# Side-chain replacements in a minibinder for bacterial thioredoxin

A methionine, with its long, flexible, nonpolar side chain, lies just beyond the paired cysteines of bacterial thioredoxin. An 86-residue helical minibinder was modelled against this patch and then altered. Every structure and binding verdict here came from computation, with no experiment behind it.

Target sequence: MAVTNVTDADFANETNEGLVLADLGAPWCGPCKMIAPVLEELDAEMSGKAKIVKLDVDQNPETAQEYGVMSIPTLLFFKDGELVDKKVGFKSREELAETLNQHQ

Starting binder: SEAARYFRIFKRIAERLAELRRREGVSRRRLRRELMRRLRARGDIPEYMIEFFAAVLEVILEEVDEGRPIDWDYLARLAEIYARMQ

That methionine, M34, was touched by F52, V56 and V59 from the binder's third helix. The fourth helix laid L78, I81, Y82 and M85 around target P37, while binder R77 formed a salt bridge with target E41. Each candidate was made from the best design so far, the incumbent, and compared with it.

1. The first replacement was L to E at position 20, a first-helix site with no lasting target contact. Following this change, the binder was predicted to bind about as tightly as the incumbent, which stayed. E20 also kept clear of the target, probably explaining the tie.

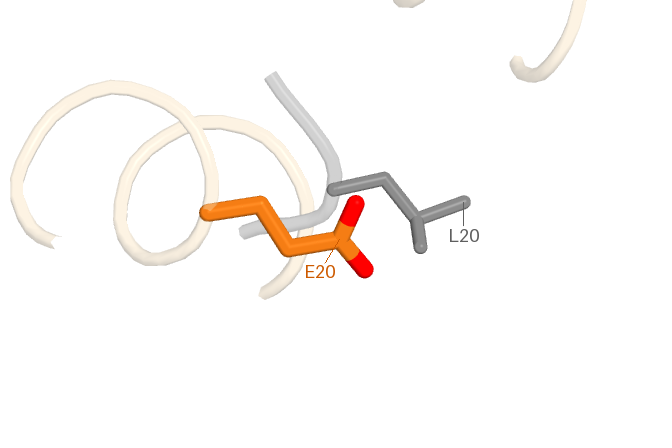
L to E at position 20, with the old side chain gray and the new one orange; target residues, blue elsewhere, are too distant to appear. Each close-up shows one of several predicted models, with close polar atoms joined by dashes; the description keeps to bonds found in a majority of the models.

2. This candidate paired A to R at position 41, in the second helix, with R to G at position 68, in a loop. Neither old residue engaged the target. The binder carrying both was predicted to outperform the incumbent and took its place. The new residues made no steady contact either, so the contacts did not explain the gain.

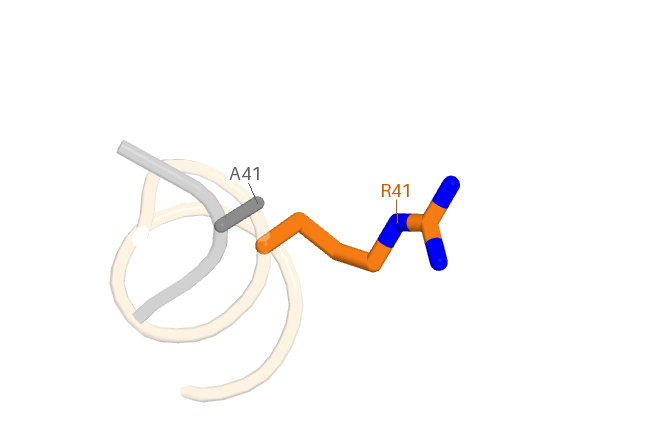
A to R at position 41, with no target residue near enough to draw.

3. Next came F to I at position 52, Y to W at position 74 and L to K at position 78. F52 had rested on target K33, M34 and P37, and L78 on P37 and V38, while fourth-helix Y74 only grazed V38, E41, S92 and R93. The set was a large predicted loss for binding. No reliable bound arrangement emerged. Shrinking F52 and putting a charge against nonpolar surface were both plausible causes.

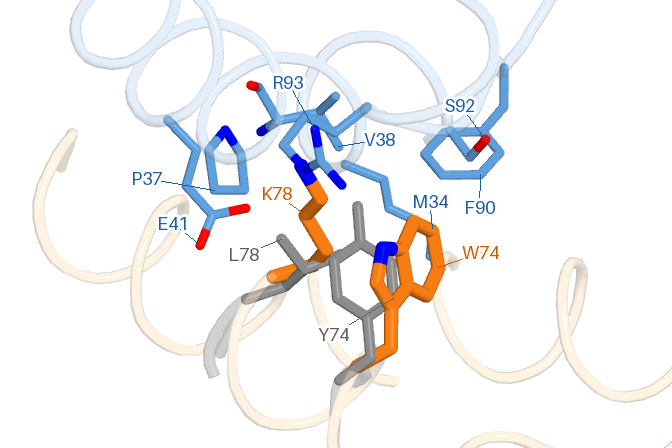
L to K at position 78 and Y to W at position 74, overlaid on the earlier pose near target P37, V38, E41 and R93.

4. F to M at position 52 came with A to Q at position 55 and L to P at position 78. F52 had covered target K33, M34 and P37, A55 had met G30, and L78 had touched P37 and V38. After these replacements, the binder was expected to bind far less tightly. It could not be placed with confidence. Proline may have disrupted the fourth helix, though the other changes could also have hurt.

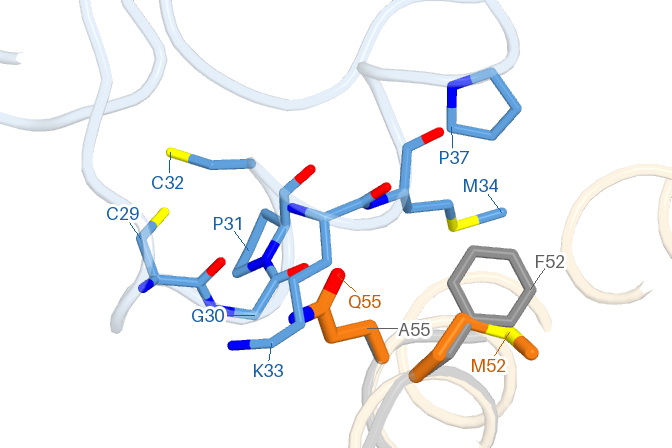
A to Q at position 55 and F to M at position 52, overlaid on the earlier pose near target G30, K33, M34 and P37.

5. V to F at position 59 altered a third-helix residue lying against target M34 and F90. With phenylalanine there, the binder far outperformed the incumbent in predicted binding and succeeded it. F59 kept the same partners. Its larger ring probably filled the space beside them better, and aromatic rings generally pair well with both methionine sulfur and other rings.

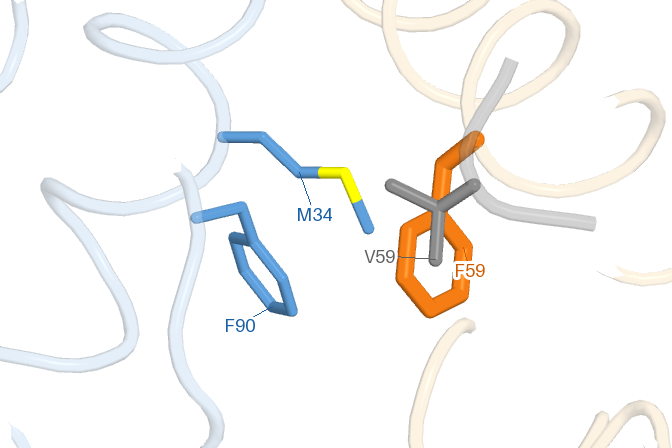
V to F at position 59, beside target M34 and F90.

6. L to E at position 20 returned, with E to K at position 66 in the third helix and Y to E at position 74. Only Y74 had a steady contact, a hydrogen bond to the backbone of target R93. The combination was a predicted gain for binding and became the incumbent. None of the new residues held a steady contact, so that bond appeared dispensable. E74 may have attracted R93 from a distance, but no replacement could be credited alone.

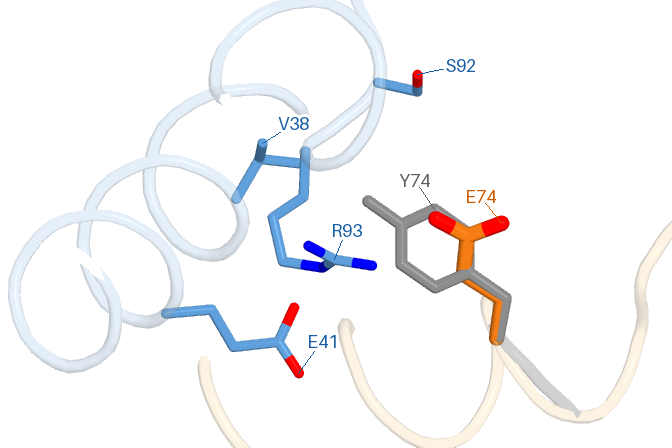
Y to E at position 74, with target V38, E41, S92 and R93.

7. The fourth helix received L to Y at position 75 and I to V at position 81. L75 had brushed target M34, and I81 had leaned on P37 and E41. Following these changes, predicted binding was much weaker. Y75 pressed against M34, and V81 kept the same partners. Tyrosine may have crowded the methionine, or the shorter valine may have fitted less snugly.

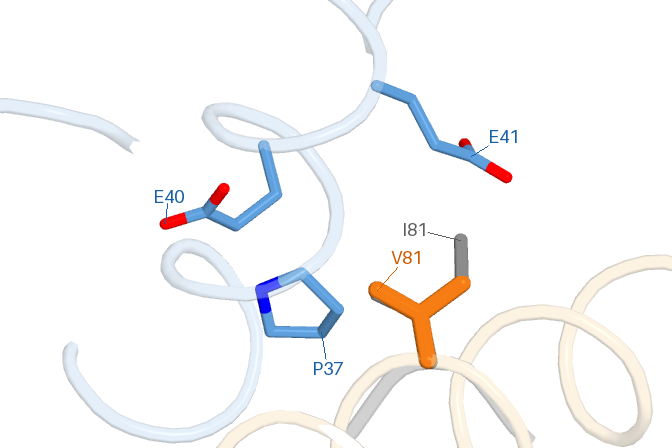
I to V at position 81, with target P37, E40 and E41.

8. F to V at position 52 accompanied I to V at position 81. F52 had spanned target K33, M34 and P37, and I81 had met P37 and E41. The resulting binder fell far short of the incumbent in modelled binding. It sat differently, with V52 off the target and V81 against target W28 and D58. Trimming both side chains probably left too little packing to hold the original orientation.

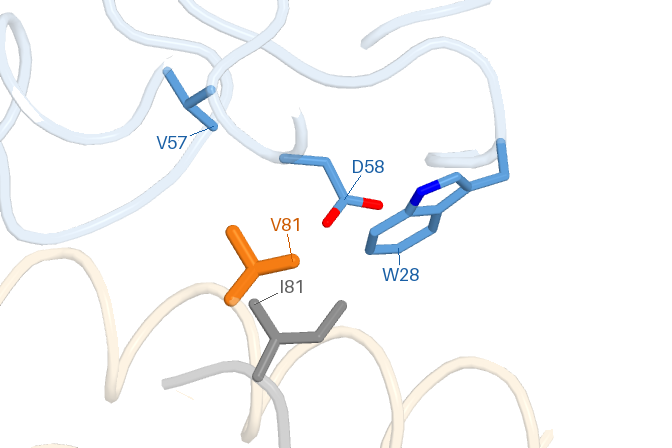
I to V at position 81, with the old binder overlaid on the new pose near target W28, V57 and D58.

9. F to L at position 59 was joined by I to F at position 81. F59 had touched target M34 and F90, and I81 had touched P37 and E41. The pair was a large computed loss for binding. No dependable pose was found. Leucine may have underfilled one site, or phenylalanine overfilled the other.

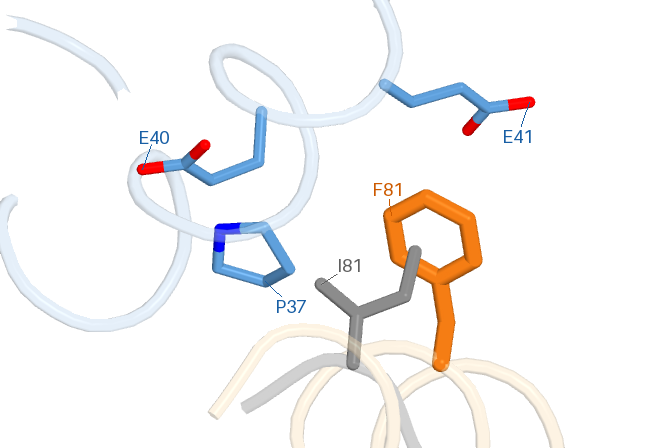
I to F at position 81, with target P37, E40 and E41.

10. This candidate combined E to R at position 15, R to E at position 38 and V to D at position 56. The first two sites, in the first and second helices, had no steady contact, whereas V56 lay on target M34. With these replacements, the binder was predicted to hold far less tightly. Binder R15 and E38 stayed clear, D56 only skimmed M34, and F52 lost its contact with that methionine. A charge beside nonpolar M34 was the likeliest problem.

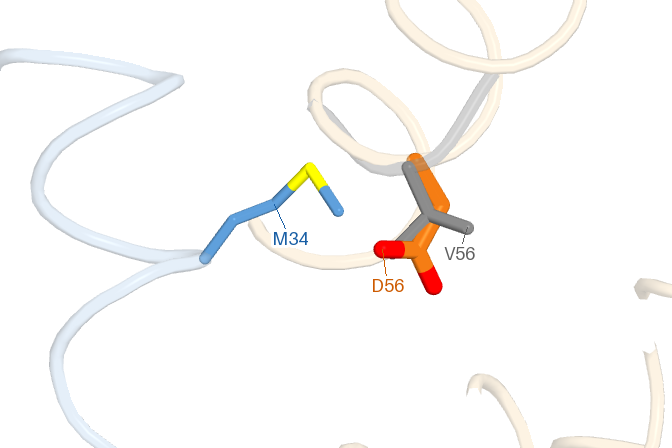
V to D at position 56, beside target M34.

11. F to T at position 59, R to H at position 77 and L to I at position 78 came together. F59 had met target M34 and F90, R77 had paired with E41, and L78 had covered P37 and V38. This binder was predicted to underperform the incumbent by a wide margin. T59 kept only M34, H77 traded the salt bridge for a hydrogen bond, and F52 lost P37. I78 added a contact with target F90, apparently too little to compensate.

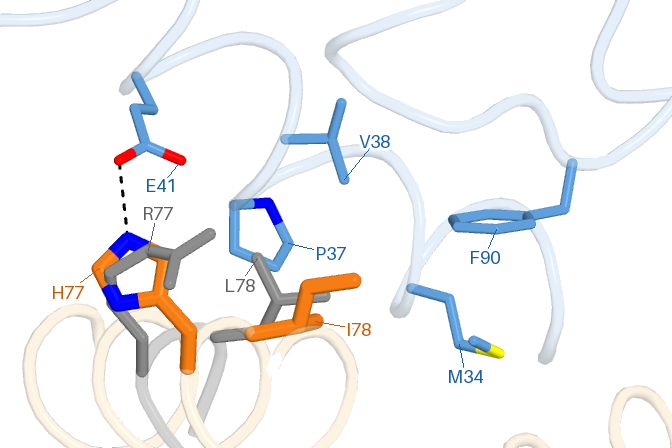
L to I at position 78 and R to H at position 77, with target M34, P37, V38, E41 and F90.

12. R to Q at position 42 changed a second-helix residue with no stable target contact. The replacement was computed to be roughly binding-neutral and was not kept. Q42 likewise stayed off the interface, suggesting that this charge mattered little.

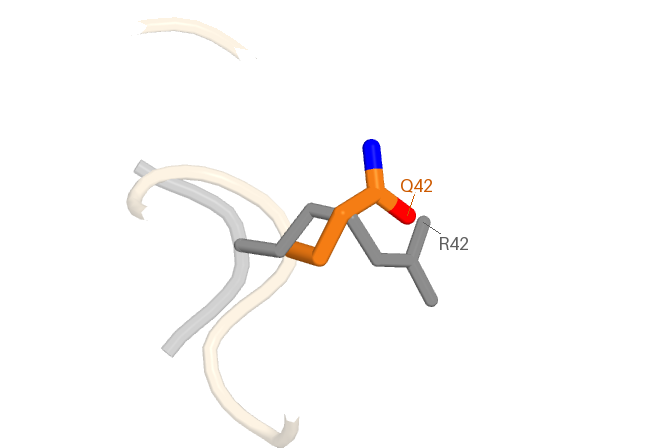
R to Q at position 42, with no target residue close enough to appear.

13. The third helix took A to L at position 55 and F to Y at position 59. A55 had sat against target G30, and F59 against M34 and F90. Following both replacements, the binder was expected to bind much more weakly. L55 reached G30 and K33, Y59 kept the same partners, and E74 gained a hydrogen bond to the backbone of target R93. However, binder F52 and Y82 both lost K33. Leucine may have displaced that lysine, or the tyrosine hydroxyl may have suited its nonpolar surroundings poorly.

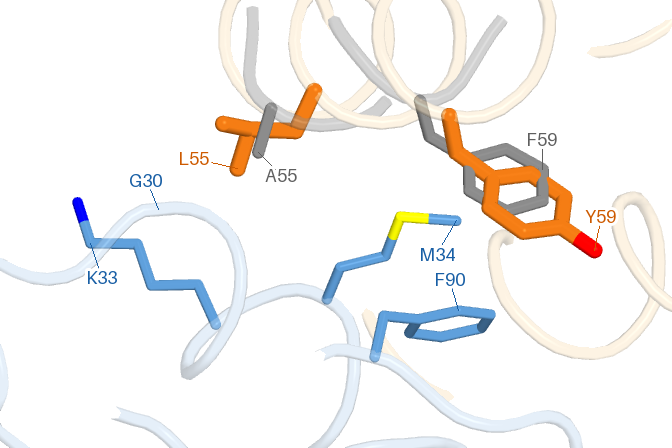
F to Y at position 59 and A to L at position 55, with target G30, K33, M34 and F90.

14. E to Y at position 51 came with R to E at position 77. Third-helix E51 had grazed target K33, while R77 had bridged to E41 near the positive R93. Together they were a large predicted loss for binding. Y51 still only grazed K33, and E77 set a negative charge beside target E41. Turning attraction into repulsion was the likely cause.

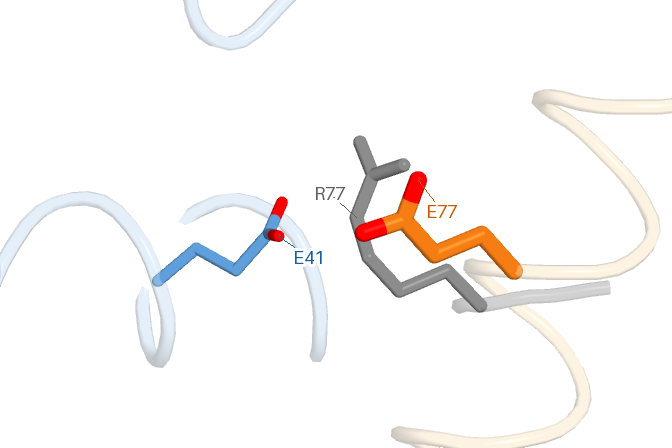
R to E at position 77, beside target E41.

15. F to K at position 52, F to W at position 59 and I to V at position 81 were combined. Between them, the old residues had covered target K33, M34, P37, E41 and F90. The binder bearing this set trailed far behind the incumbent in predicted binding. Its placement was uncertain. Lysine near target K33, an oversized tryptophan and a shortened side chain at 81 could each have contributed.

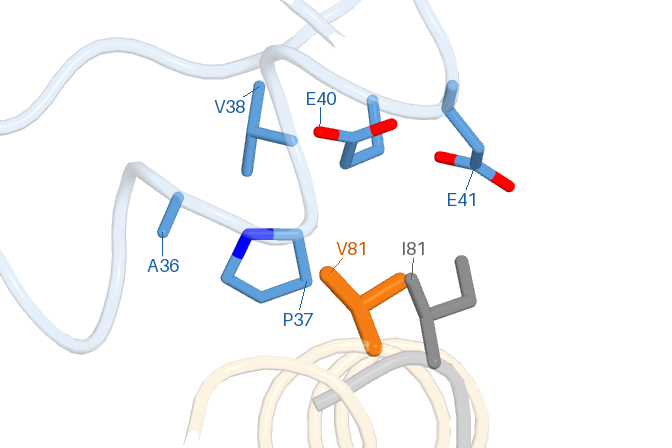
I to V at position 81, overlaid on the earlier pose near target A36, P37, V38, E40 and E41.

16. E to L at position 51 was paired with R to K at position 77. E51 had lightly touched target K33, and R77 had lain against E41 in a salt bridge. After these changes, the binder was predicted to bind less tightly. L51 remained marginal and K77 kept the bridge, but binder E74 now sat near the like-charged E41, and V56 lost target M34. The shorter lysine may have shifted the fit, although its effect was not isolated.

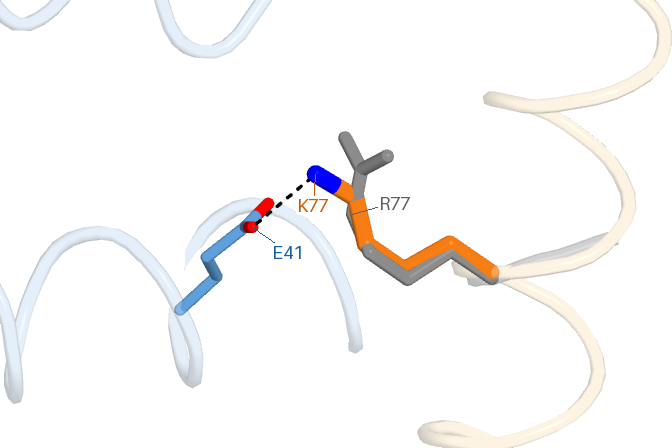
R to K at position 77, beside target E41.

The best design was candidate 6, with a confidently modelled interface and far better predicted binding than the start. It carried L to E at position 20, A to R at position 41, V to F at position 59, E to K at position 66, R to G at position 68 and Y to E at position 74.

Final binder: SEAARYFRIFKRIAERLAEERRREGVSRRRLRRELMRRLRRRGDIPEYMIEFFAAVLEFILEEVDKGGPIDWDELARLAEIYARMQ

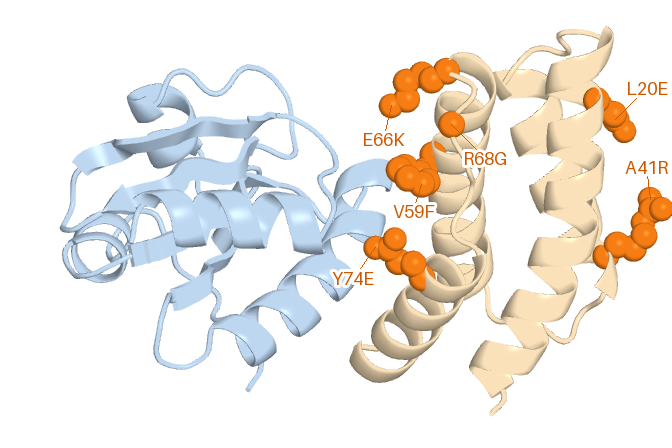
The whole final complex, with the target pale blue, the binder pale orange and side chains that differ from the start as orange spheres.

The predictions favored a close-fitting nonpolar face over target M34 and P37. On the binder's third helix, that meant F52 across K33, M34 and P37, a small A55 against G30, nonpolar V56 on M34, and F59 against M34 and F90. Phenylalanine at 59 was the only gain traced to a single replacement. On the fourth helix, L78, I81, Y82 and M85 surrounded target P37, though the last two were never varied, and R77 supplied a positive partner for target E41.

The predictions disfavored candidates with a charge at binder positions 52, 56 or 78, proline in the fourth helix, or a negative residue facing target E41. Candidates that resized 52, 55 or 81, or gave up F59, also fared poorly. Those replacements all came in groups, so each is a caution rather than a rule, but together they suggested that side-chain size and shape mattered alongside nonpolar character.